Designing a minibinder against dual specificity protein phosphatase 15

This site on dual specificity protein phosphatase 15 posed a mixed chemical problem. Formed largely from loops, it set hydrophobic side chains among acidic and basic ones, so a binder had to cover nonpolar surface while accommodating nearby charges and backbone groups. The starting design was a helical minibinder of 79 residues. Nothing was measured in a laboratory: every structure and every effect came from a computational model.

Target sequence: MGLGMCKILPGLYVGSYRDVHDNNQLKKNGITHILAVHDNSRPLHDHMVYKCIECMDTPQQDISQHFRECINFIHRSRINDGSVLVHCLAGVSRSVTIVLAYLITVTDMKWEDALKAVRASRTQANPNLGFRRQLQIYTETMLAETKKELRESYPDYEPTNDSKELDILLEKGKNMKQYMDDDDRVFTFPIDAYKND

Starting binder sequence: NDAEKLYNLLQTAVFGGGEIERIFIEEPDGAEKAKKLARKRVEKVIREHDLSDEQVRMARYFLRQIERQLDELDEDDDQ

Co-folded model of the target and the binder:
């Protein structure tokens, strides 16, 4: 949850429904594009370029059907000197999943490491288990084709700077003391779930 | 595993159908109504699935995180 939207790469932010209503942060971070990934999503700002995706935060929701269109929306924004906020209600699962799909498509990072990198900026990032499985299936079945399509559509894009930025985040995430020692493919409740109310 | 099964059951029970988010976004007092519905759905899981004491604590932790998230999202310092 944090106190605001979180920067992942230059021109790429992830946040919550509260963050999309925070005009001071939208202005401060130069947001020009909004990708809303939640049920009942609608444009909230007339001056922003919007894409709205209906998506529940349940393991059964097929979020991967939206990966290609969301990746293109994010990428087009960033290469045209825009800045995109990708958000859902809480900024924890759906928006994070879309950002992870984007990061693994534009760089060579695996989705598990990309999640560690995102957590360095947004500690609450936690895609639901169905979405994690869909990221793995995307990696195995569609990633190579989507990378090829993206290179053909945006031939002037050069990934070296984004890869460097993401590696810096990943290294920061590996060094955080509050990093949970769990396998991102295997769910466990965190330690404070066992505390009495 | 058992933790995964419980998490998936709770996530589906609470967020299935999309009604929590519609209520939060569209209705007056949406945060309070959404919390009431989330609690109702978690308590239904507890009643219907013969959960162990540990699993009940995990389900209540899950509910507290949802309630905290909805409260934080409902904070509005623009008066």
């Amino acid at each position: 949850m944090g106190l605001g939207m979180c920067k992942i790469l230059p021109g790429l932010y992830v946040g919550s429904y509260r963050d999309v209503h925070d005009n001071n942060q939208l202005k401060k971070n130069g947001i020009t594009h909004i990708l809303a990934v939640h049920d009942n999503s609608r444009p909230l700002h007339d001056h922003m370029v919007y894409k709205c995706i209906e998506c529940m935060d349940t393991p059964q929701q097929d979020i991967s059907q939206h990966f290609r269109e969301c990746i293109n929306f994010i990428h087009r924004s960033r290469i045209n000197d825009g800045s995109v906020l990708v958000h859902c209600l809480a900024g924890v699962s759906r928006s994070v999943t879309i950002v992870l799909a984007y990061l693994i498509t534009v760089t060579d990072m695996k989705w598990e490491d990309a999640l560690k990198a995102v957590r360095a900026s947004r500690t609450q990032a936690n895609p639901n288990l169905g979405f994690r499985r869909q990221l793995q299936i995307y990696t195995e079945t569609m990633l190579a084709e989507t990378k090829k399509e993206l290179r053909e559509s945006y031939p002037d894009y050069e990934p070296t700077n984004d890869s460097k930025e993401l590696d810096i985040l990943l290294e920061k995430g590996k060094n955080m003391k509050q990093y949970m020692d769990d396998d991102d493919r295997v769910f466990t409740f965190p330690i404070d779930a066992y505390k009495n109310d | 595993n058992d933790a995964e099964k419980l998490y998936n059951l709770l996530q589906t029970a609470v967020f299935g159908g999309g009604e929590i988010e519609r209520i939060f976004i569209e209705e007056p007092d949406g945060a309070e109504k959404a919390k009431k519905l989330a609690r109702k759905r978690v308590e239904k899981v507890i009643r219907e699935h013969d959960l162990s004491d540990e699993q009940v604590r995990m389900a209540r932790y899950f509910l507290r995180q949802i309630e905290r998230q909805l409260d934080e999202l409902d904070e509005d310092d623009d008066q």

At the start, the binder's first helix placed Y7 against target L129 and F187, and Q11 against target D57. Its second helix brought E21 and F24 onto target L89, while its fourth ran from target Y194 to A90. Each step was built on the current lead, the best design up to that point, and compared with it.

1. Replacing E with K at position 21 was predicted to impair binding severely. In helix 2, binder E21 had formed a salt bridge with target R94 and rested on L89, despite lying near the acidic target D39. The model could not place the lysine variant reliably, so its contacts were unknown. Repulsion from R94 may have outweighed any attraction to D39. The starting design remained the lead.

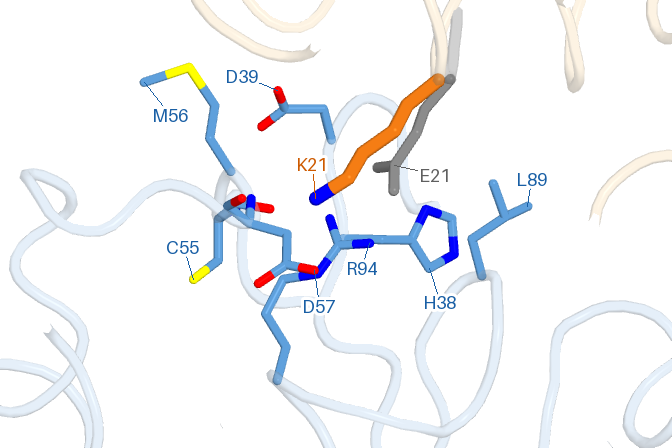
E to K at position 21, laid onto the earlier pose, with the old side chain in gray, the new in orange and target residues, including D39, L89 and R94, in blue. Each close-up shows one of several predicted models, with close polar atoms joined by dashes; the text follows the consensus of the predictions, so the two can differ.

2. With Q to L at position 11, the design was predicted to bind far worse. Binder Q11 had hydrogen bonded to both the side chain and backbone of target D57. Leucine kept the contact with target P59, but its side chain cannot make hydrogen bonds, a plausible source of the loss. Binder Y7 also left target N128 and binder Y61 left target P190, although binder D76 gained a salt bridge with target R18. Glutamine was retained.

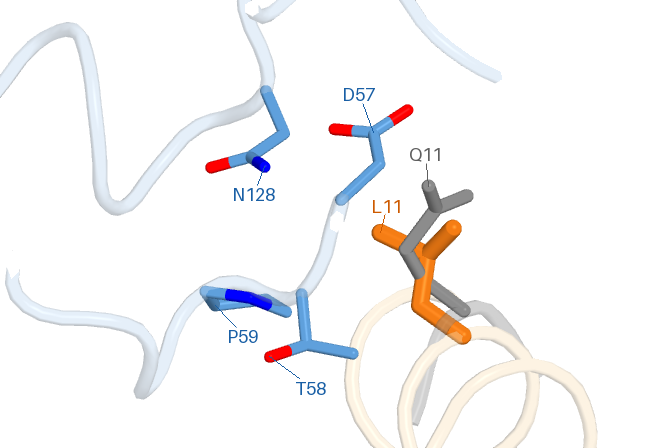
Q to L at position 11, beside target D57, T58, P59 and N128.

3. Y to N at position 7 made the design less likely to bind, by the model. The tyrosine had lain against target N128, L129 and F187, whereas asparagine only grazed L129, V186 and F187. A small polar side chain probably could not cover this largely hydrophobic patch, and the replacement was dropped.

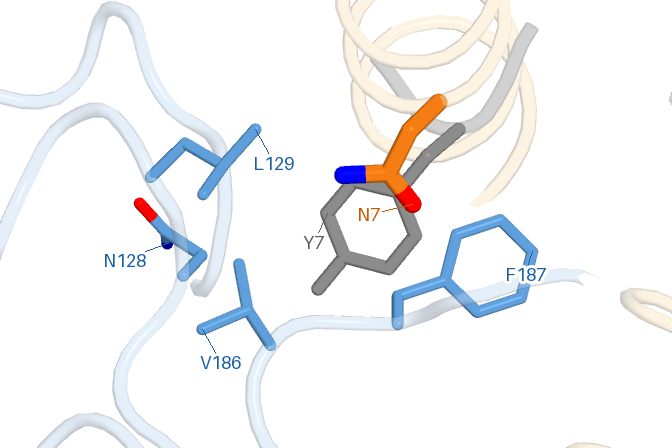
Y to N at position 7, with target N128, L129, V186 and F187.

4. Together, F to N at position 15 and L to A at position 73 were predicted to improve binding. In helix 1, F15 had merely brushed the target loop from M56 to T58, while asparagine settled against D57 and hydrogen bonded to its backbone. In helix 4, alanine kept leucine's contact with target L89, gave up A90 and formed a backbone-to-backbone hydrogen bond with target R18, perhaps because its smaller size allowed a closer approach. Binder T12 lost its packing against target Q60. Either replacement could have supplied the gain, and both entered the current lead.

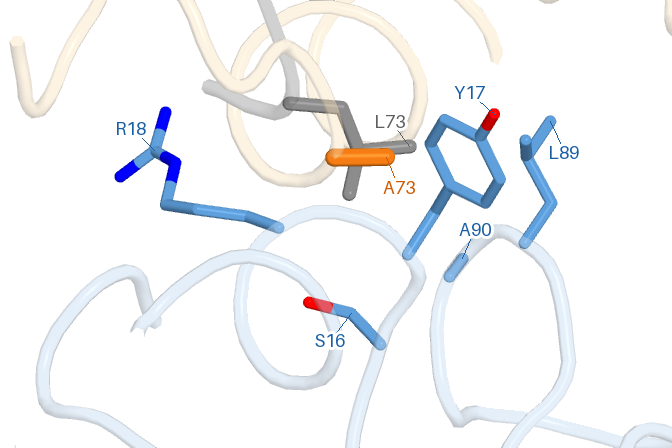
L to A at position 73, near target Y17, R18, L89 and A90.

5. Y to R at position 7 was predicted to impair binding greatly. Tyrosine had contacted target L129 in the current lead, but the variant adopted a different pose, with arginine hydrogen bonding to the backbone of target F189. A flexible, charged side chain seemed a poor substitute for an aromatic ring on this surface, and tyrosine stayed.

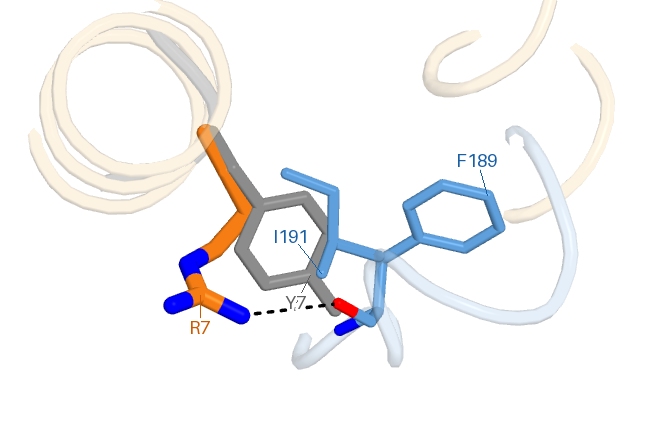
Y to R at position 7, with the old binder laid onto the new pose near target F189 and I191.

6. The design carrying Y to R at position 61 was predicted to bind better and became the current lead. This helix 4 position moved from target A193 to V186 and F187 as the pose shifted. Binder E4 gained contact with A193 but lost a salt bridge to target R133, and binder E54 and R57 parted from target Y194. Arginine's long hydrocarbon stem can lie against nonpolar groups, though the benefit may have come from the wider rearrangement.

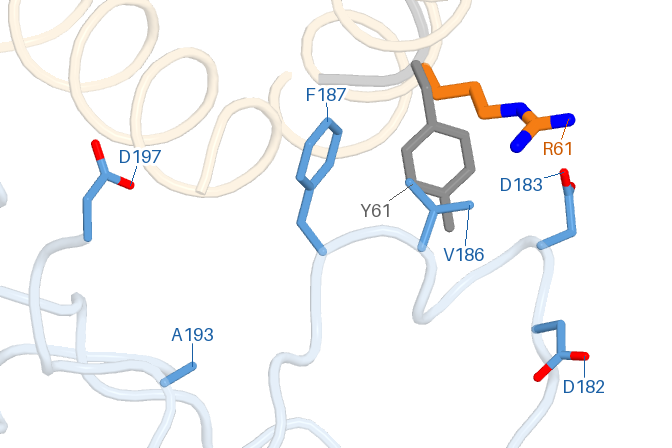
Y to R at position 61, with target D183, V186, F187 and A193.

7. After Q to D at position 11, binding was far less likely, by the model, and the lead was unchanged. Binder Q11 by now only skimmed target D57, T58, P59 and N128, and the variant had no dependable pose. Such light contacts did not explain so large an effect, although an acid near target D57 could have been repelled.

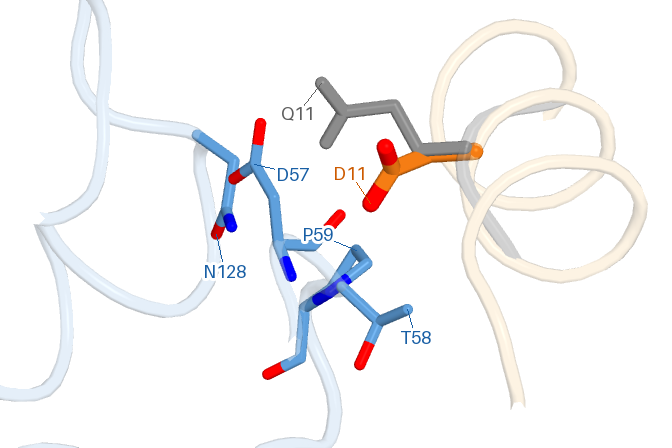
Q to D at position 11, laid onto the earlier pose beside target D57, T58, P59 and N128.

8. E to P at position 75 was predicted to improve binding. In the loop after helix 4, glutamate had touched target H21 and hydrogen bonded to it. Proline lost that bond but lay against both target Y17 and H21, while binder E4 gained a hydrogen bond to target N196. Proline often sits well on aromatic rings, and it may also have stiffened the loop. It was carried forward.

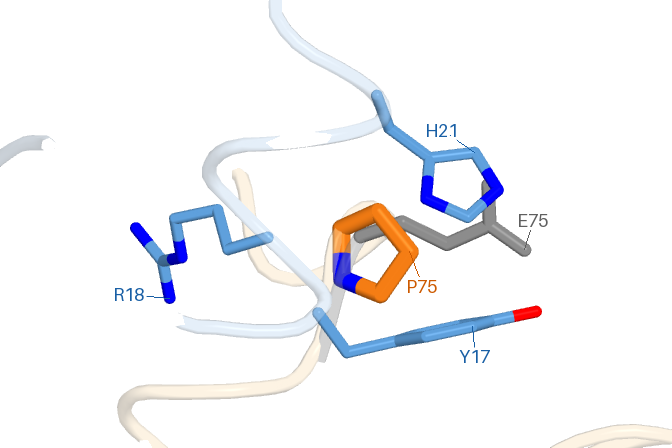
E to P at position 75, near target Y17, R18 and H21.

9. Tried on the new lead, Y to R at position 7 gave a design predicted to bind much worse. Arginine still reached target L129 and F187 but lost F189. Binder E4 came away from target A193 and N196, and binder I25 from target N40, although binder N15 gained packing against target D57. The ring apparently helped to seat the start of helix 1, and it was kept.

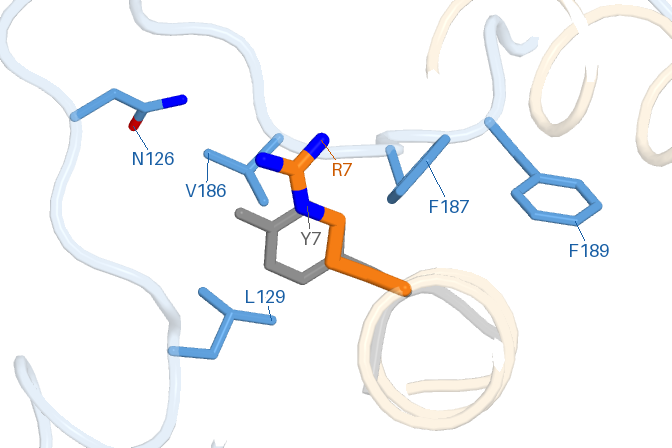
Y to R at position 7, among target L129, V186, F187 and F189.

10. Combining N to S at position 1 with Q to D at position 11 was predicted to impair binding sharply. Binder N1 had scarcely reached target N196, and serine had no lasting contact. Aspartate lay against target T58, the pose shifted, and binder E4 lost target F189, A193 and N196. Step 7 cast suspicion on the aspartate, but this pair alone could not separate the effects. Neither replacement was kept.

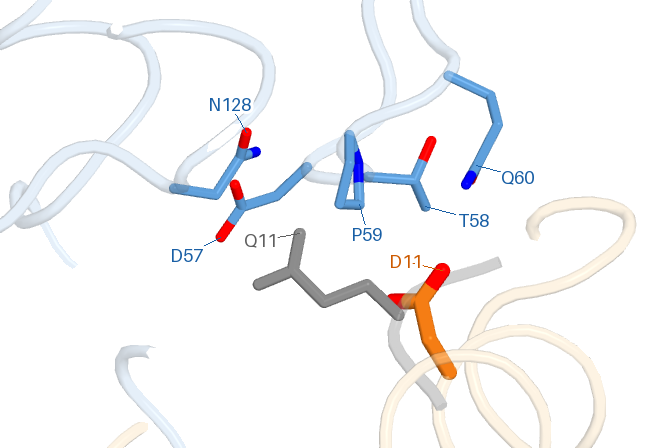
Q to D at position 11, with target D57, T58, P59 and Q60.

11. On its own, N to S at position 1 left predicted binding about the same, and the current lead stood. Losing the faint contact between the binder's first residue and target N196 seemed to cost little. This pointed to aspartate at position 11 as the main cause of the loss in step 10.

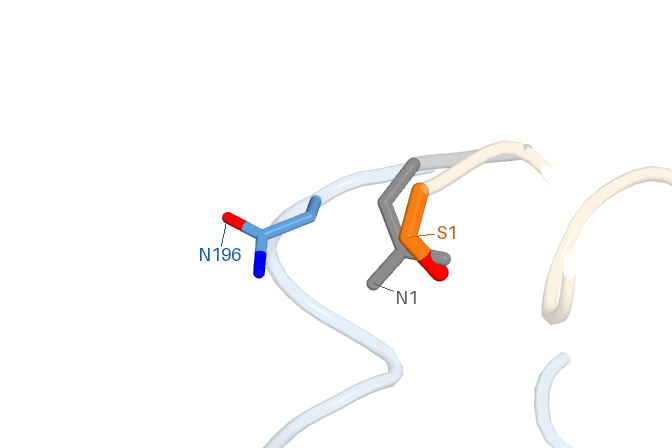
N to S at position 1, beside target N196.

12. E to D at position 72 made little difference to predicted binding and was not adopted. Both residues, late in helix 4, hydrogen bonded to target R18 through their backbone, which probably explained why a shorter side chain was tolerated.

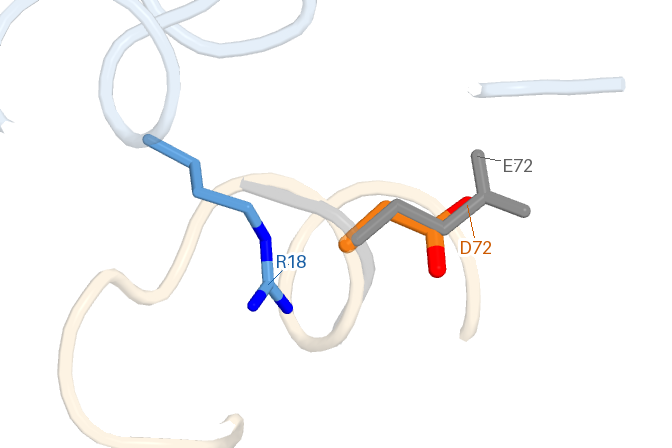
E to D at position 72, beside target R18.

13. With T to Y at position 12 and G to L at position 16, both in helix 1, the design was predicted to bind worse. Threonine's hydrogen bond to target Q60 gave way to simple packing by tyrosine. Leucine, like glycine, hardly engaged target M56 and T58, while binder N15 gained packing against target D57. The lost bond was a possible cause, but neither replacement was tested alone, and both were discarded.

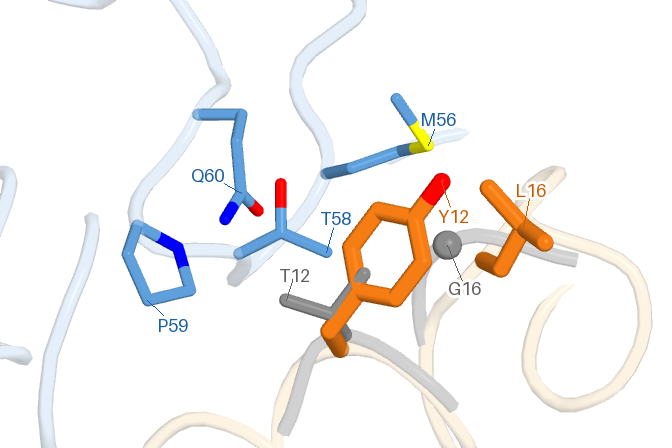
T to Y at position 12 and G to L at position 16, with target M56, T58, P59 and Q60.

14. Pairing Y to R at position 7 with D to P at position 53 made the design far less likely to bind, by the model. Binder position 53, in helix 4, had no stable target contact with either residue. Arginine again lost target F189, and binder E4 separated from target F189, A193 and N196. The resemblance to step 9 suggested that arginine was enough to explain the loss, with proline's own effect unknown. The lead did not change.

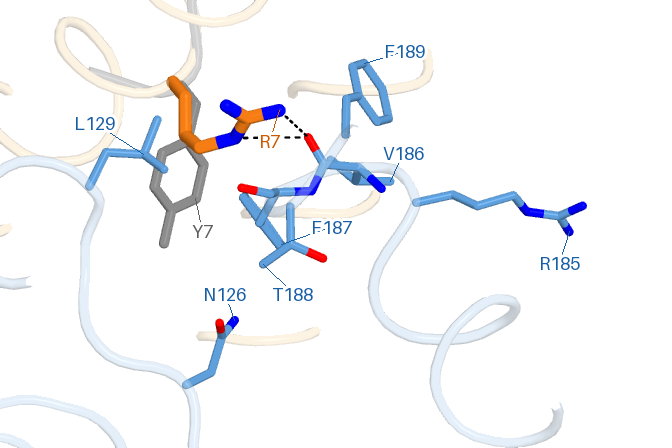
Y to R at position 7, surrounded by target L129, V186, F187 and F189.

15. F to V at position 24 was predicted to impair binding and was set aside. From helix 2, phenylalanine had spanned target Y17 and L89, whereas valine reached only L89. Binder I25 and E26 also lost their contacts with target N40. New contacts from binder Q11, N15 and E72 to target P59, D57 and G2, respectively, apparently did not make up for the missing ring.

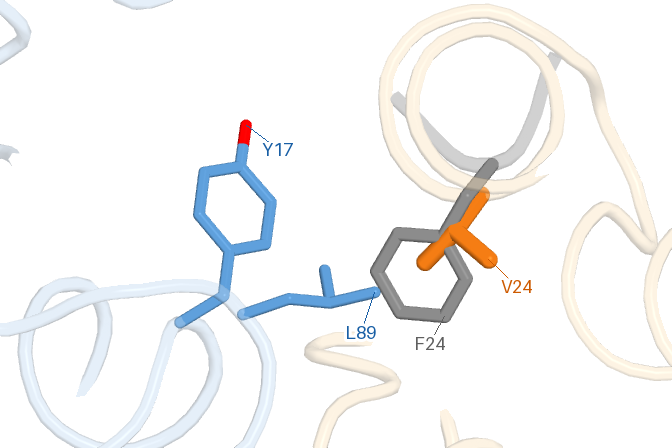
F to V at position 24, with target Y17 and L89.

The best design was the lead from step 8, which was predicted to bind far better than the start and had a confidently modelled interface. It carried F to N at position 15, Y to R at position 61, L to A at position 73 and E to P at position 75.

Final binder sequence: NDAEKLYNLLQTAVNGGGEIERIFIEEPDGAEKAKKLARKRVEKVIREHDLSDEQVRMARRFLRQIERQLDEADPDDDQ

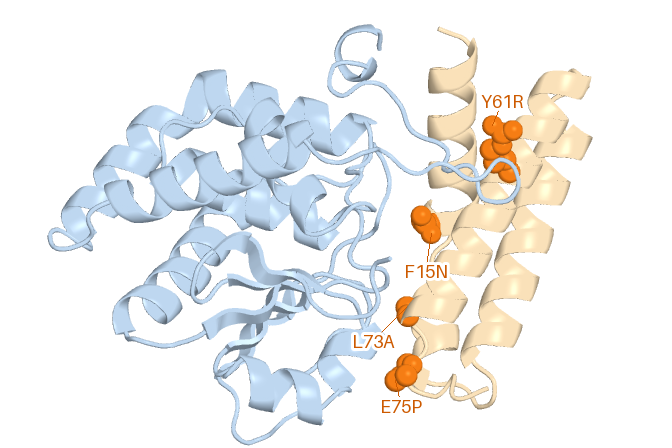
The whole final complex, with the target in pale blue, the binder in pale orange and side chains that differ from the start as orange spheres.

Against this target, the predictions favored aromatic side chains at binder position 7, on target L129, F187 and F189, and at position 24, across target Y17 and L89. They favored an acid at position 21, facing target R94, and neutral polar groups along the target loop from D57 to Q60: glutamine at 11 and, on evidence from paired replacements only, threonine at 12 and asparagine at 15. Toward the binder's end, they favored proline at 75 against target Y17 and H21, with the preceding backbone bonded to target R18. Alanine at 73 fitted that arrangement but was never tested alone. Arginine was preferred to tyrosine at 61, though it was not among the final design's main contacts. The replacements to avoid, by the model, were lysine at 21, leucine or aspartate at 11, a small polar or positively charged residue at 7, and a shortening of 24 to valine.